# Designing a nanobody against a plasmid stabilization protein

The target is a plasmid stabilization protein from Planctomycetia, possibly a single domain of it: MSYEIKLTRRALDDLDRLAGESRAEIDHLTRRFFEALARLEAMPLSCGLAYEDRLFREEIRHLLFKVHKGRSFRALFSIRGDAVWVLAVRGPGERPIRPEDLDD

The starting binder is a nanobody, numbered sequentially along its chain: EVQLQASGGGFVQPGGSLRLSCAASGYSASSYVIGWFRQAPGKEREFVSAILRFGGGTTYYADSVKGRFTISRDNSKNTVYLQMNSLRAEDTATYYCAPLLSYGPRSESYEAAYWGQGTQVTVSS

Co-folded model of the target and the binder:
Amino acid sequence: MSYEIKLTRRALDDLDRLAGESRAEIDHLTRRFFEALARLEAMPLSCGLAYEDRLFREEIRHLLFKVHKGRSFRALFSIRGDAVWVLAVRGPGERPIRPEDLDD
Amino acid sequence: EVQLQASGGGFVQPGGSLRLSCAASGYSASSYVIGWFRQAPGKEREFVSAILRFGGGTTYYADSVKGRFTISRDNSKNTVYLQMNSLRAEDTATYYCAPLLSYGPRSESYEAAYWGQGTQVTVSS
Repeated sequence: MSYEIKLTRRALDDLDRLAGESRAEIDHLTRRFFEALARLEAMPLSCGLAYEDRLFREEIRHLLFKVHKGRSFRALFSIRGDAVWVLAVRGPGERPIRPEDLDD
Repeated sequence: EVQLQASGGGFVQPGGSLRLSCAASGYSASSYVIGWFRQAPGKEREFVSAILRFGGGTTYYADSVKGRFTISRDNSKNTVYLQMNSLRAEDTATYYCAPLLSYGPRSESYEAAYWGQGTQVTVSS
């Protein structure tokens, strides 16, 4: 039941964009993100469909994780075989992502 | 993009020990999952070990090195270490460290984002 985690460059870039200016802020966001990914290794289907799901051809789910009190970030992902692909990370209040935002 | 520099290779007799270092030149999300790989002449590059920076510091090892190699991290120096004990001739290879784009319970699922220079480890009588 364990899934491989695959991180896109966009998802890592999103984390760097969303991080604060200090090392401590970067470390804090990144730690919370990777701690939350444990749920995707074990139980990705326990996460609900993303708001963006209807815009994509494949099923898109999101993992909510807290970094600061009262505000959740979202890791958007799809399940492809025995792997979970983390496609993007959205901060609190950011607009839903569109498929063209993920074009490489 | 974080630059990763592997160092610490050398010549050692069987049964000996070496410690490799992987120093990062900056901070980004990509440096939170660091893996070691190795490649012997005429063989494919293979996974050796990986470490998650935080969250309990989960570590992963290839079966061929479990119990002999230990991966660790010193956050204050932004460096990952690979302590290699009980070295064998078959451990002879160029060792590379790299940030990972994939990880999981199986070694074949480890994919590096990019490769830097490696450090040579030679285990010989």

All structures and outcomes here come from computation, not from experiment.

## Candidate 1

Binder Phe54 in CDR2 rests against target Arg31, and Glu111 in CDR3 grazes target Lys6. Are Phe54 to Glu and Glu111 to Trp predicted to impair binding?

Result: Yes, severely, so the starting sequence remains the working design. The variant cannot be placed reliably on the target, leaving no contacts to show which replacement is responsible.

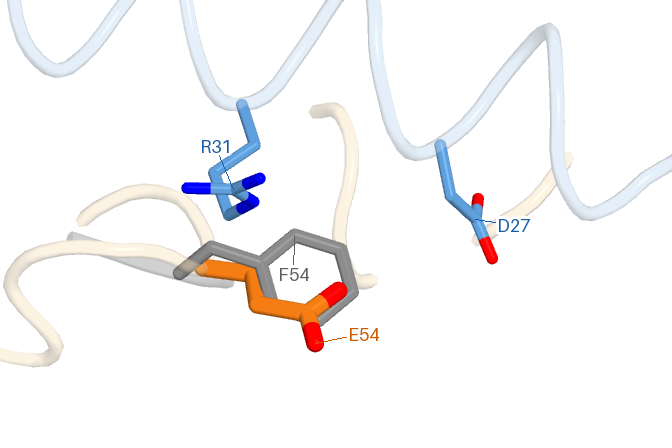
Phe54 to Glu, overlaid on the earlier design's pose near target Asp27 and Arg31, with the old side chain gray, the new one orange and target residues blue. Here and below, any dashes link polar atoms that lie close in one sampled model; the description keeps to bonds found in a majority of the models.

## Candidate 2

Thr58 in the binder's CDR2 has no stable contact with the target. With Thr58 to Arg, would the modelled binder hold on more firmly?

Result: Yes, more firmly, and this becomes the working design. Arg58 forms a salt bridge with Glu41 on a target helix. Its long, positive side chain probably reaches an acid that threonine is too short to use.

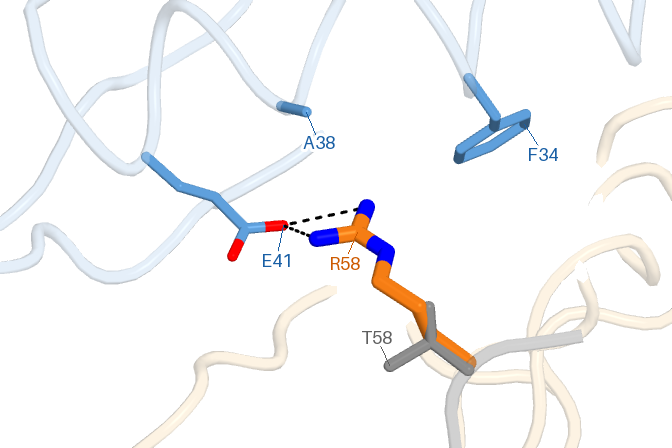
Thr58 to Arg, with target Phe34, Ala38 and Glu41.

## Candidate 3

Gly104 and Ser109 in CDR3 both brush Glu4 on a target strand. Is a variant with Gly104 to Gln and Ser109 to Arg expected to bind better or worse than the working design?

Result: Much worse, and it is dropped. No dependable binding pose emerges. Larger side chains may disturb the loop's shape, but the two effects cannot be separated.

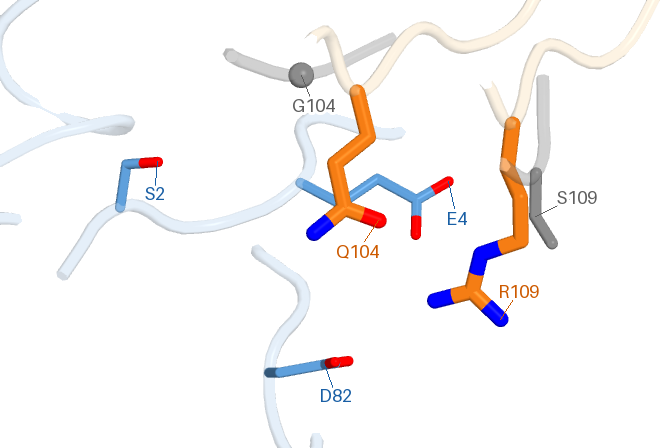
Gly104 to Gln and Ser109 to Arg, with target Ser2, Glu4 and Asp82.

## Candidate 4

Binder Phe54 lies against target Arg31, and Gly55 skims target Glu35. Binder Tyr103 pairs its backbone with target Ile5 and contacts both Ile5 and Phe34. Do Phe54 to Trp, Gly55 to Ala and Tyr103 to Phe impair predicted binding?

Result: Yes, so none is kept. Trp54 sits against target Glu35 instead, and Ala55 makes no lasting contact. Phe103 retains its hold on target Ile5 but loses Phe34. Although binder Leu101 gains contacts with target Arg9 and Leu12, the altered fit along the Phe34 helix may cost more.

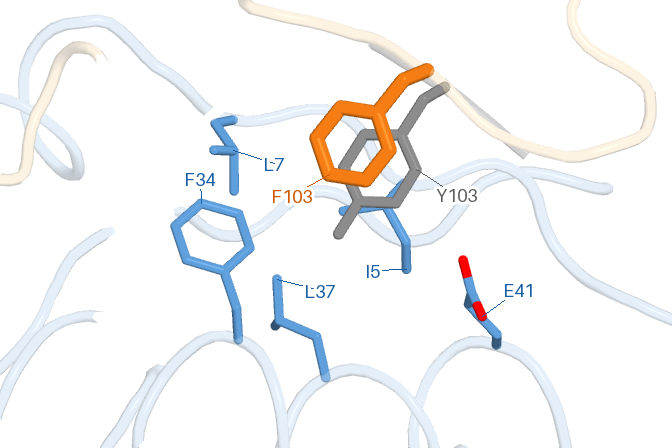
Tyr103 to Phe, with target Ile5, Leu7, Phe34, Leu37 and Glu41.

## Candidate 5

Leu52 in CDR2 only just reaches target Phe34. Would Leu52 to Ile give a firmer predicted grip?

Result: No, about as firm as before, and the working design stays. Ile52 settles against the target's Phe34 ring, but exchanging similar hydrophobic side chains apparently adds little.

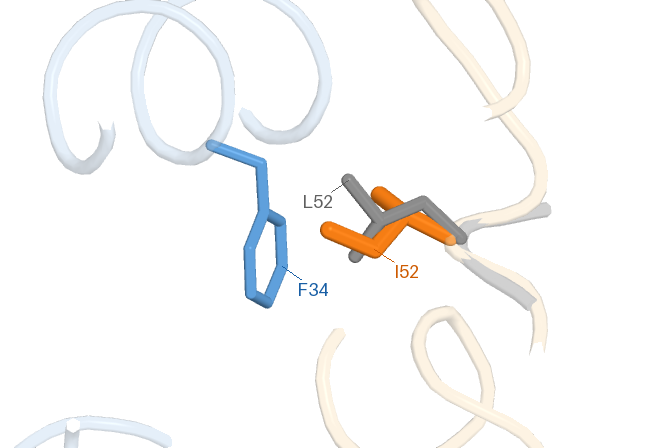
Leu52 to Ile, with target Phe34.

## Candidate 6

Binder Gly104 makes glancing contact with target Glu4. Should Gly104 to Ser bind better or worse, according to the prediction?

Result: Far worse, so glycine stays. Ser104 lies against target Glu4, and binder Ser30 gains contact with target Leu12, neither of which explains the drop. The loop may need a backbone conformation that glycine adopts most easily.

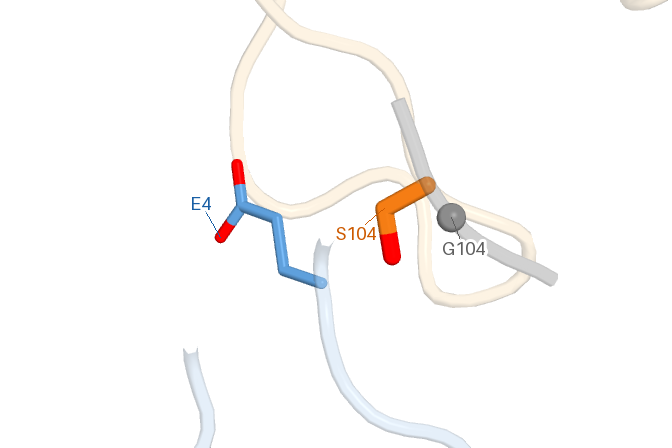
Gly104 to Ser, with target Glu4.

## Candidate 7

Ser30 in CDR1 lightly touches target Leu12, while Arg53 in CDR2 has no consistent partner. Are Ser30 to Tyr and Arg53 to Tyr expected to impair binding?

Result: No, predicted binding improves, and both enter the working design. Tyr30 lies over target Leu12 and Asp13, hydrogen bonding to Asp13 and the backbone of Arg9. Binder Ala29 also gains target Leu12, and Leu101 gains target Arg9. A ring with a hydroxyl seems suited to this partly oily, partly polar helix face. Tyr53 makes no stable contact, but an indirect contribution cannot be excluded.

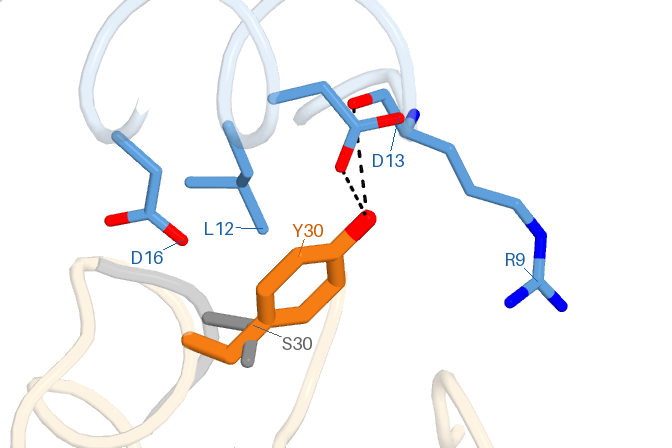
Ser30 to Tyr, with target Arg9, Leu12, Asp13 and Asp16.

## Candidate 8

In CDR3, Leu101 pairs its backbone with target Leu7 and leans on target Arg9, which binder Ala112 grazes. Given Leu101 to Ile and Ala112 to Leu, would the modelled binder hold more tightly?

Result: No, about equally, and neither is adopted. Ile101 preserves the backbone bond, but neither new side chain engages target Arg9. Elsewhere, binder Asn75 and Ser102 gain hydrogen bonds while Tyr32 and Arg106 lose contacts, changes that may cancel out.

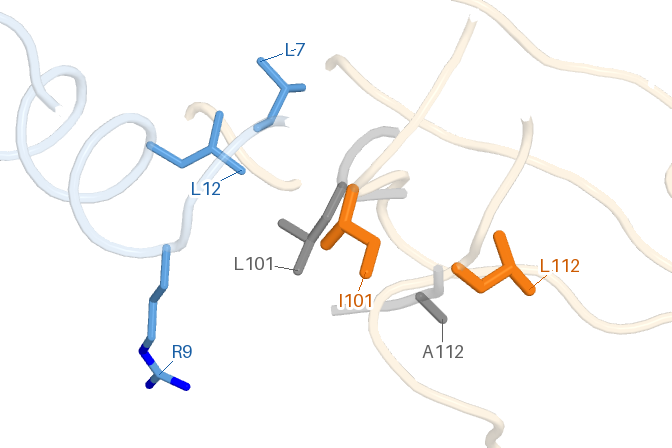
Leu101 to Ile and Ala112 to Leu, with target Leu7, Arg9 and Leu12.

## Candidate 9

Binder Tyr30 covers target Leu12 and hydrogen bonds to Asp13 and Arg9. Binder Leu101 contacts target Leu7 and Arg9. Is the variant with Tyr30 to Leu and Leu101 to Pro predicted to bind better or worse?

Result: Much worse, and it is set aside. Leu30 keeps only target Leu12, having no hydroxyl for hydrogen bonding. Pro101 retains a backbone bond to target Leu7 but loses Arg9. Either the missing polar contacts or proline's rigidity could be responsible.

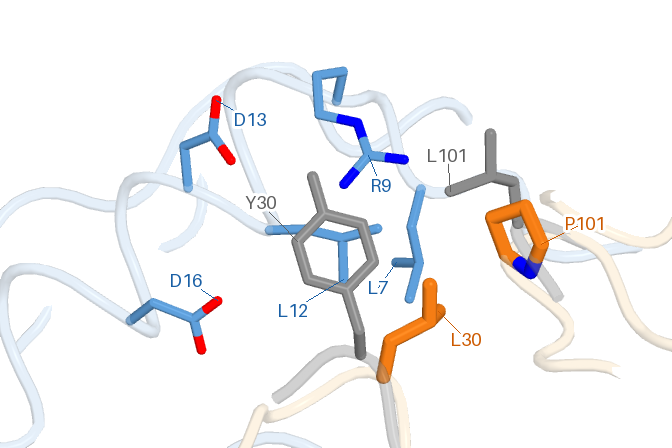
Leu101 to Pro and Tyr30 to Leu, with target Leu7, Arg9, Leu12, Asp13 and Asp16.

## Candidate 10

Binder Ser28 hydrogen bonds to target Asp16, and Tyr30 to target Asp13 and Arg9. Arg106 in CDR3 forms a salt bridge with target Asp82 and bonds to the backbone of Ser2. Do Ser28 to His, Tyr30 to His and Arg106 to Gln impair computed binding?

Result: Yes, greatly, and the working design stands. His28 merely brushes target Asp16, His30 keeps only target Leu12, and uncharged Gln106 just grazes target Ser2. Losing polar anchors in both loops probably accounts for the drop, though their shares are unknown.

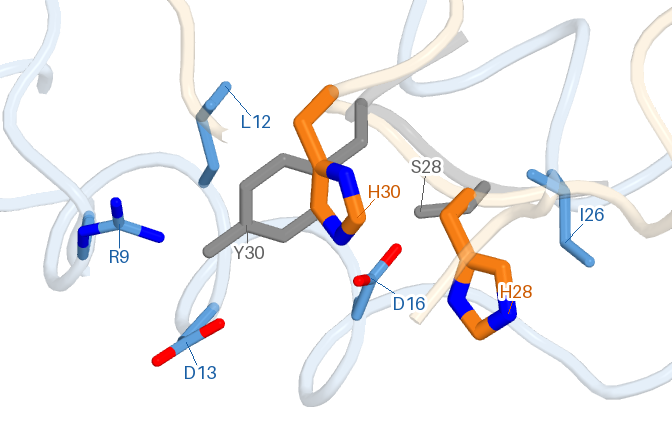
Tyr30 to His and Ser28 to His, with target Arg9, Leu12, Asp13 and Asp16.

## Candidate 11

Binder Gly104 sits at the edge of contact with target Glu4. Would Gly104 to Tyr make the predicted hold firmer?

Result: No, less firm, so it is not kept. Tyr104 reaches target Ile5 and hydrogen bonds to Glu41. However, binder Pro105 loses target Ser2, and the hydrogen bonds from binder Ser107 to target Glu4 and Tyr27 to target Arg23 disappear. Since small serine also fares poorly, glycine's backbone freedom is a likelier explanation than size alone.

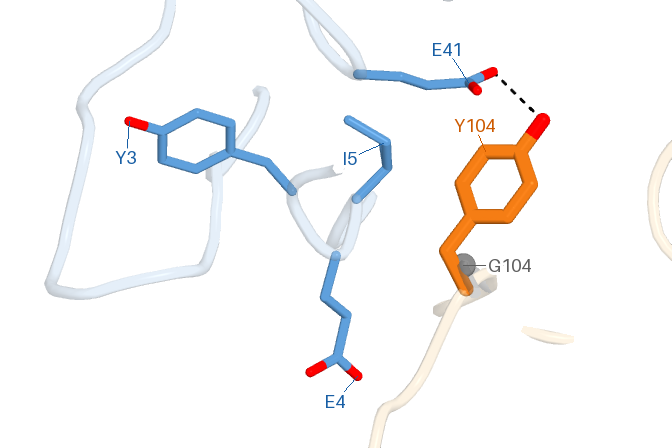
Gly104 to Tyr, with target Tyr3, Glu4, Ile5 and Glu41.

## Candidate 12

Binder Leu101 meets target Leu7 and Arg9, and Ser109 skims target Lys6. With Leu101 to Tyr and Ser109 to Gln, is binding expected to be better or worse?

Result: Worse, and both are discarded. Tyr101 keeps the old contacts and adds target Leu12, while Gln109 rests on target Glu4. Meanwhile, binder Ala29 loses target Leu12, and Tyr30 and Arg106 lose their bonds to the target backbone. The larger ring may crowd CDR1, although Gln109 could also contribute.

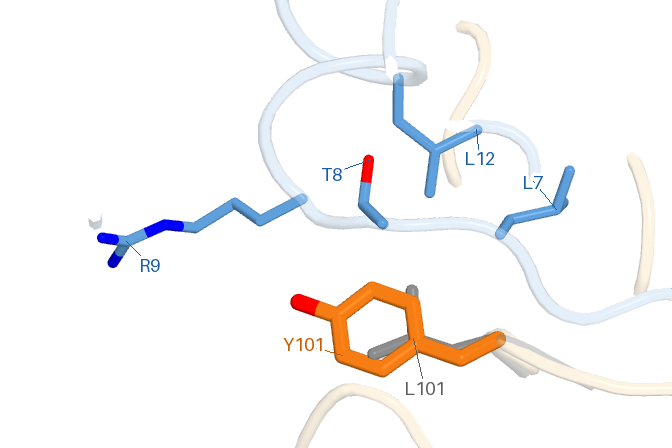
Leu101 to Tyr, with target Leu7, Thr8, Arg9 and Leu12.

## Candidate 13

Ser102 in CDR3 lies against target Lys6. Does Ser102 to Trp impair binding in the model?

Result: Yes, and serine is retained. Trp102 spreads across target Lys6, Ala83 and Trp85, and binder Glu111 gains a salt bridge to Lys6, while binder Tyr32 loses target Arg31. These contacts do not clearly explain the decline, but a broader footprint is evidently no guarantee of improvement.

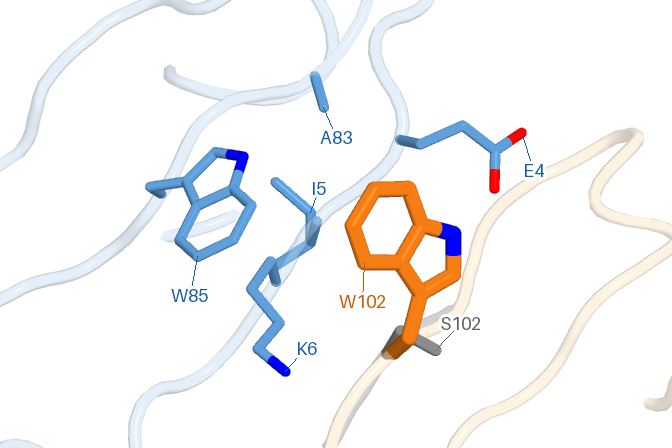
Ser102 to Trp, with target Glu4, Lys6, Ala83 and Trp85.

## Candidate 14

Binder Ser28 hydrogen bonds to target Asp16, Arg106 engages target Asp82 and Ser2, and the Ser107 backbone bonds to target Glu4. Would Ser28 to Met, Arg106 to Asn and Ser107 to Met strengthen the modelled grip?

Result: No, it is far weaker, and none is carried forward. Met28 has no stable partner, while Asn106 and Met107 only brush target Glu4. Binder Tyr27 and Ala29 also lose hydrogen bonds. As in candidate 10, replacing Ser28 and Arg106 together accompanies a large drop, suggesting that one or both of their acidic partners matter.

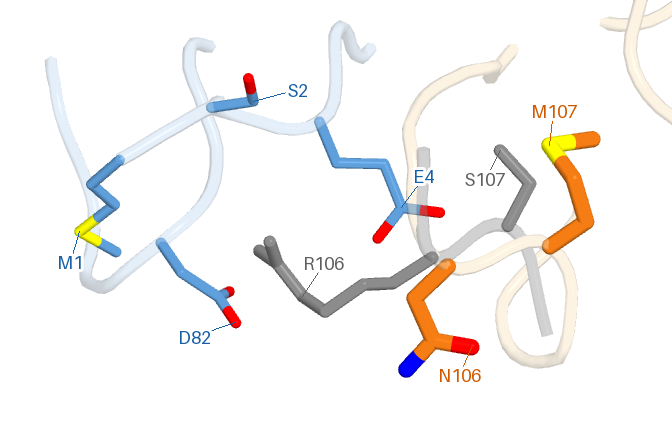
Arg106 to Asn and Ser107 to Met, with target Met1, Ser2, Glu4 and Asp82.

## Candidate 15

Binder Tyr32 bonds to the backbone of target Asp27 and contacts Thr30, Arg31 and Phe34. In the working design, Leu52 has no regular partner and Phe54 rests on target Asp27. Is the variant with Tyr32 to Lys, Leu52 to Ile and Phe54 to Gly predicted to bind the target better or worse?

Result: Better, and all three join the working design. Lys32 forms a salt bridge with target Asp27 while still contacting Thr30 and Phe34. Ile52 meets target Phe34, and Gly54 grazes target Arg31. Binder Tyr53 now lies along target Asp27, Thr30 and Arg31, perhaps using space vacated by the lost rings.

The charge pair and repacking plausibly outweigh some lost contacts at binder Tyr30 and Arg106. No single replacement can claim the gain, and Ile52 alone made little difference earlier.

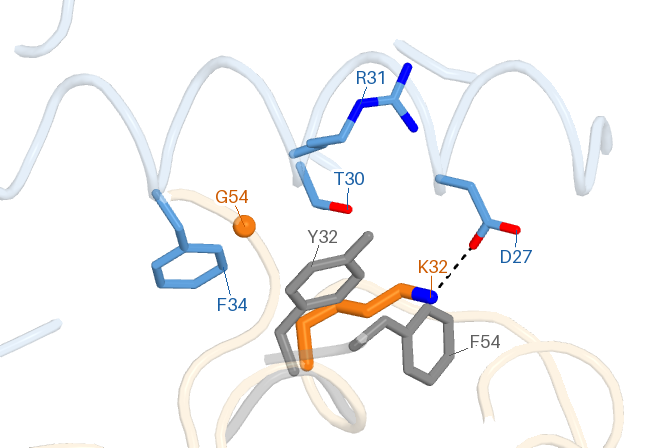
Tyr32 to Lys and Phe54 to Gly, with target Asp27, Thr30, Arg31 and Phe34.

## Candidate 16

Binder Lys32 pairs with target Asp27, Tyr53 covers target Asp27, Thr30 and Arg31, and Ser109 hydrogen bonds to target Glu4. Are Lys32 to Thr, Tyr53 to Ser and Ser109 to Leu expected to impair binding?

Result: Yes, so the working design is unchanged. Thr32 keeps target Thr30 and Phe34 but loses the salt bridge. Ser53 only skims target Phe34, and Leu109 finds no partner. Binder Asn75 also loses its bond to target Asp27, so neglect of that acid is one likely cost.

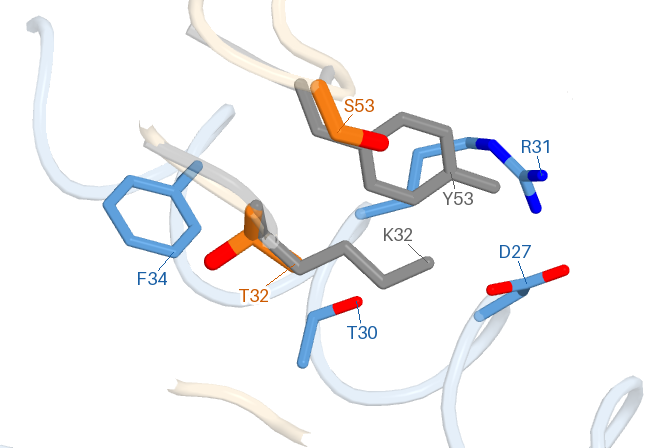
Lys32 to Thr and Tyr53 to Ser, with target Asp27, Thr30, Arg31 and Phe34.

## Candidate 17

Binder Tyr27 hydrogen bonds to target Arg23, Lys32 pairs with target Asp27, and Gly55 brushes target Glu35. With Tyr27 to Leu, Lys32 to Tyr and Gly55 to Asp, would the predicted hold be firmer?

Result: No, less firm, and the variant is dropped. Leu27 contacts target Arg23 and Ile26 without the hydrogen bond. Tyr32 offers target Asp27 a hydrogen bond in place of the salt bridge, and binder Tyr53 loses target Asp27 and Thr30. Asp55 brings negative charge close to target Glu35, probably causing repulsion. Any of these could contribute.

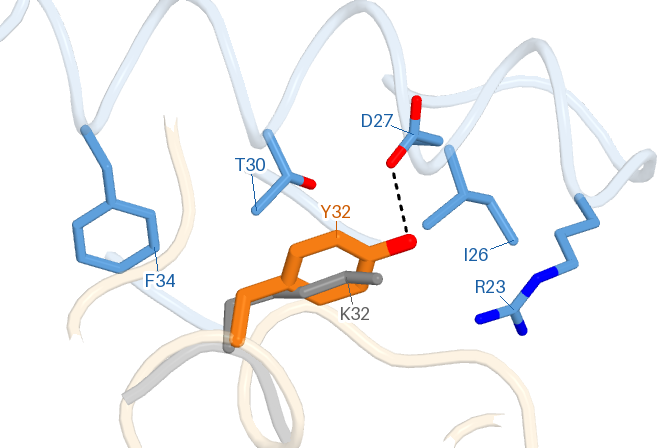
Lys32 to Tyr, with target Arg23, Ile26, Asp27, Thr30 and Phe34.

## The best design and what the target wants

Candidate 15 is the best overall, with a confidently modelled interface and far better predicted binding than the start. It carries Ser30 to Tyr, Tyr32 to Lys, Leu52 to Ile, Arg53 to Tyr, Phe54 to Gly and Thr58 to Arg.

Its sequence is: EVQLQASGGGFVQPGGSLRLSCAASGYSAYSKVIGWFRQAPGKEREFVSAIIYGGGGRTYYADSVKGRFTISRDNSKNTVYLQMNSLRAEDTATYYCAPLLSYGPRSESYEAAYWGQGTQVTVSS

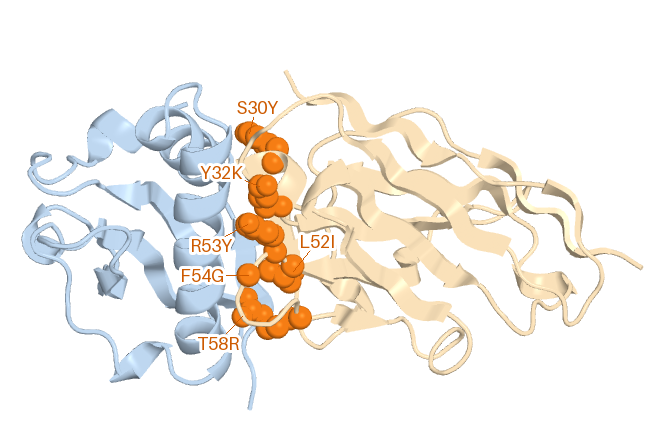
The whole final complex, with the target pale blue, the binder pale orange and side chains that differ from the start as orange spheres.

The predictions favor positive side chains facing the target's acids: binder Arg58 at Glu41, Lys32 at Asp27, and Arg106 at Glu4 and Asp82. Only Arg58 is supported by a replacement made alone.

Along the target's helices, they favor hydroxyl-bearing binder residues, with Tyr27 at Arg23, Ser28 at Asp16, and Tyr30 at Leu12 and Asp13. Binder Tyr53 covers target Thr30 and Arg31, with a small glycine beside it at 54, while hydrophobic Val33 and Ile52 meet target Phe34.

At the target's strand, binder Leu101 and Tyr103 pair backbone to backbone with Leu7 and Ile5. The predictions favor leucine or isoleucine at binder position 101, a small serine at 102 and glycine at 104. They argue against replacing that glycine, adding bulky rings at 101 or 102, placing an acid beside target Glu35, or trading polar anchors for extra surface contact.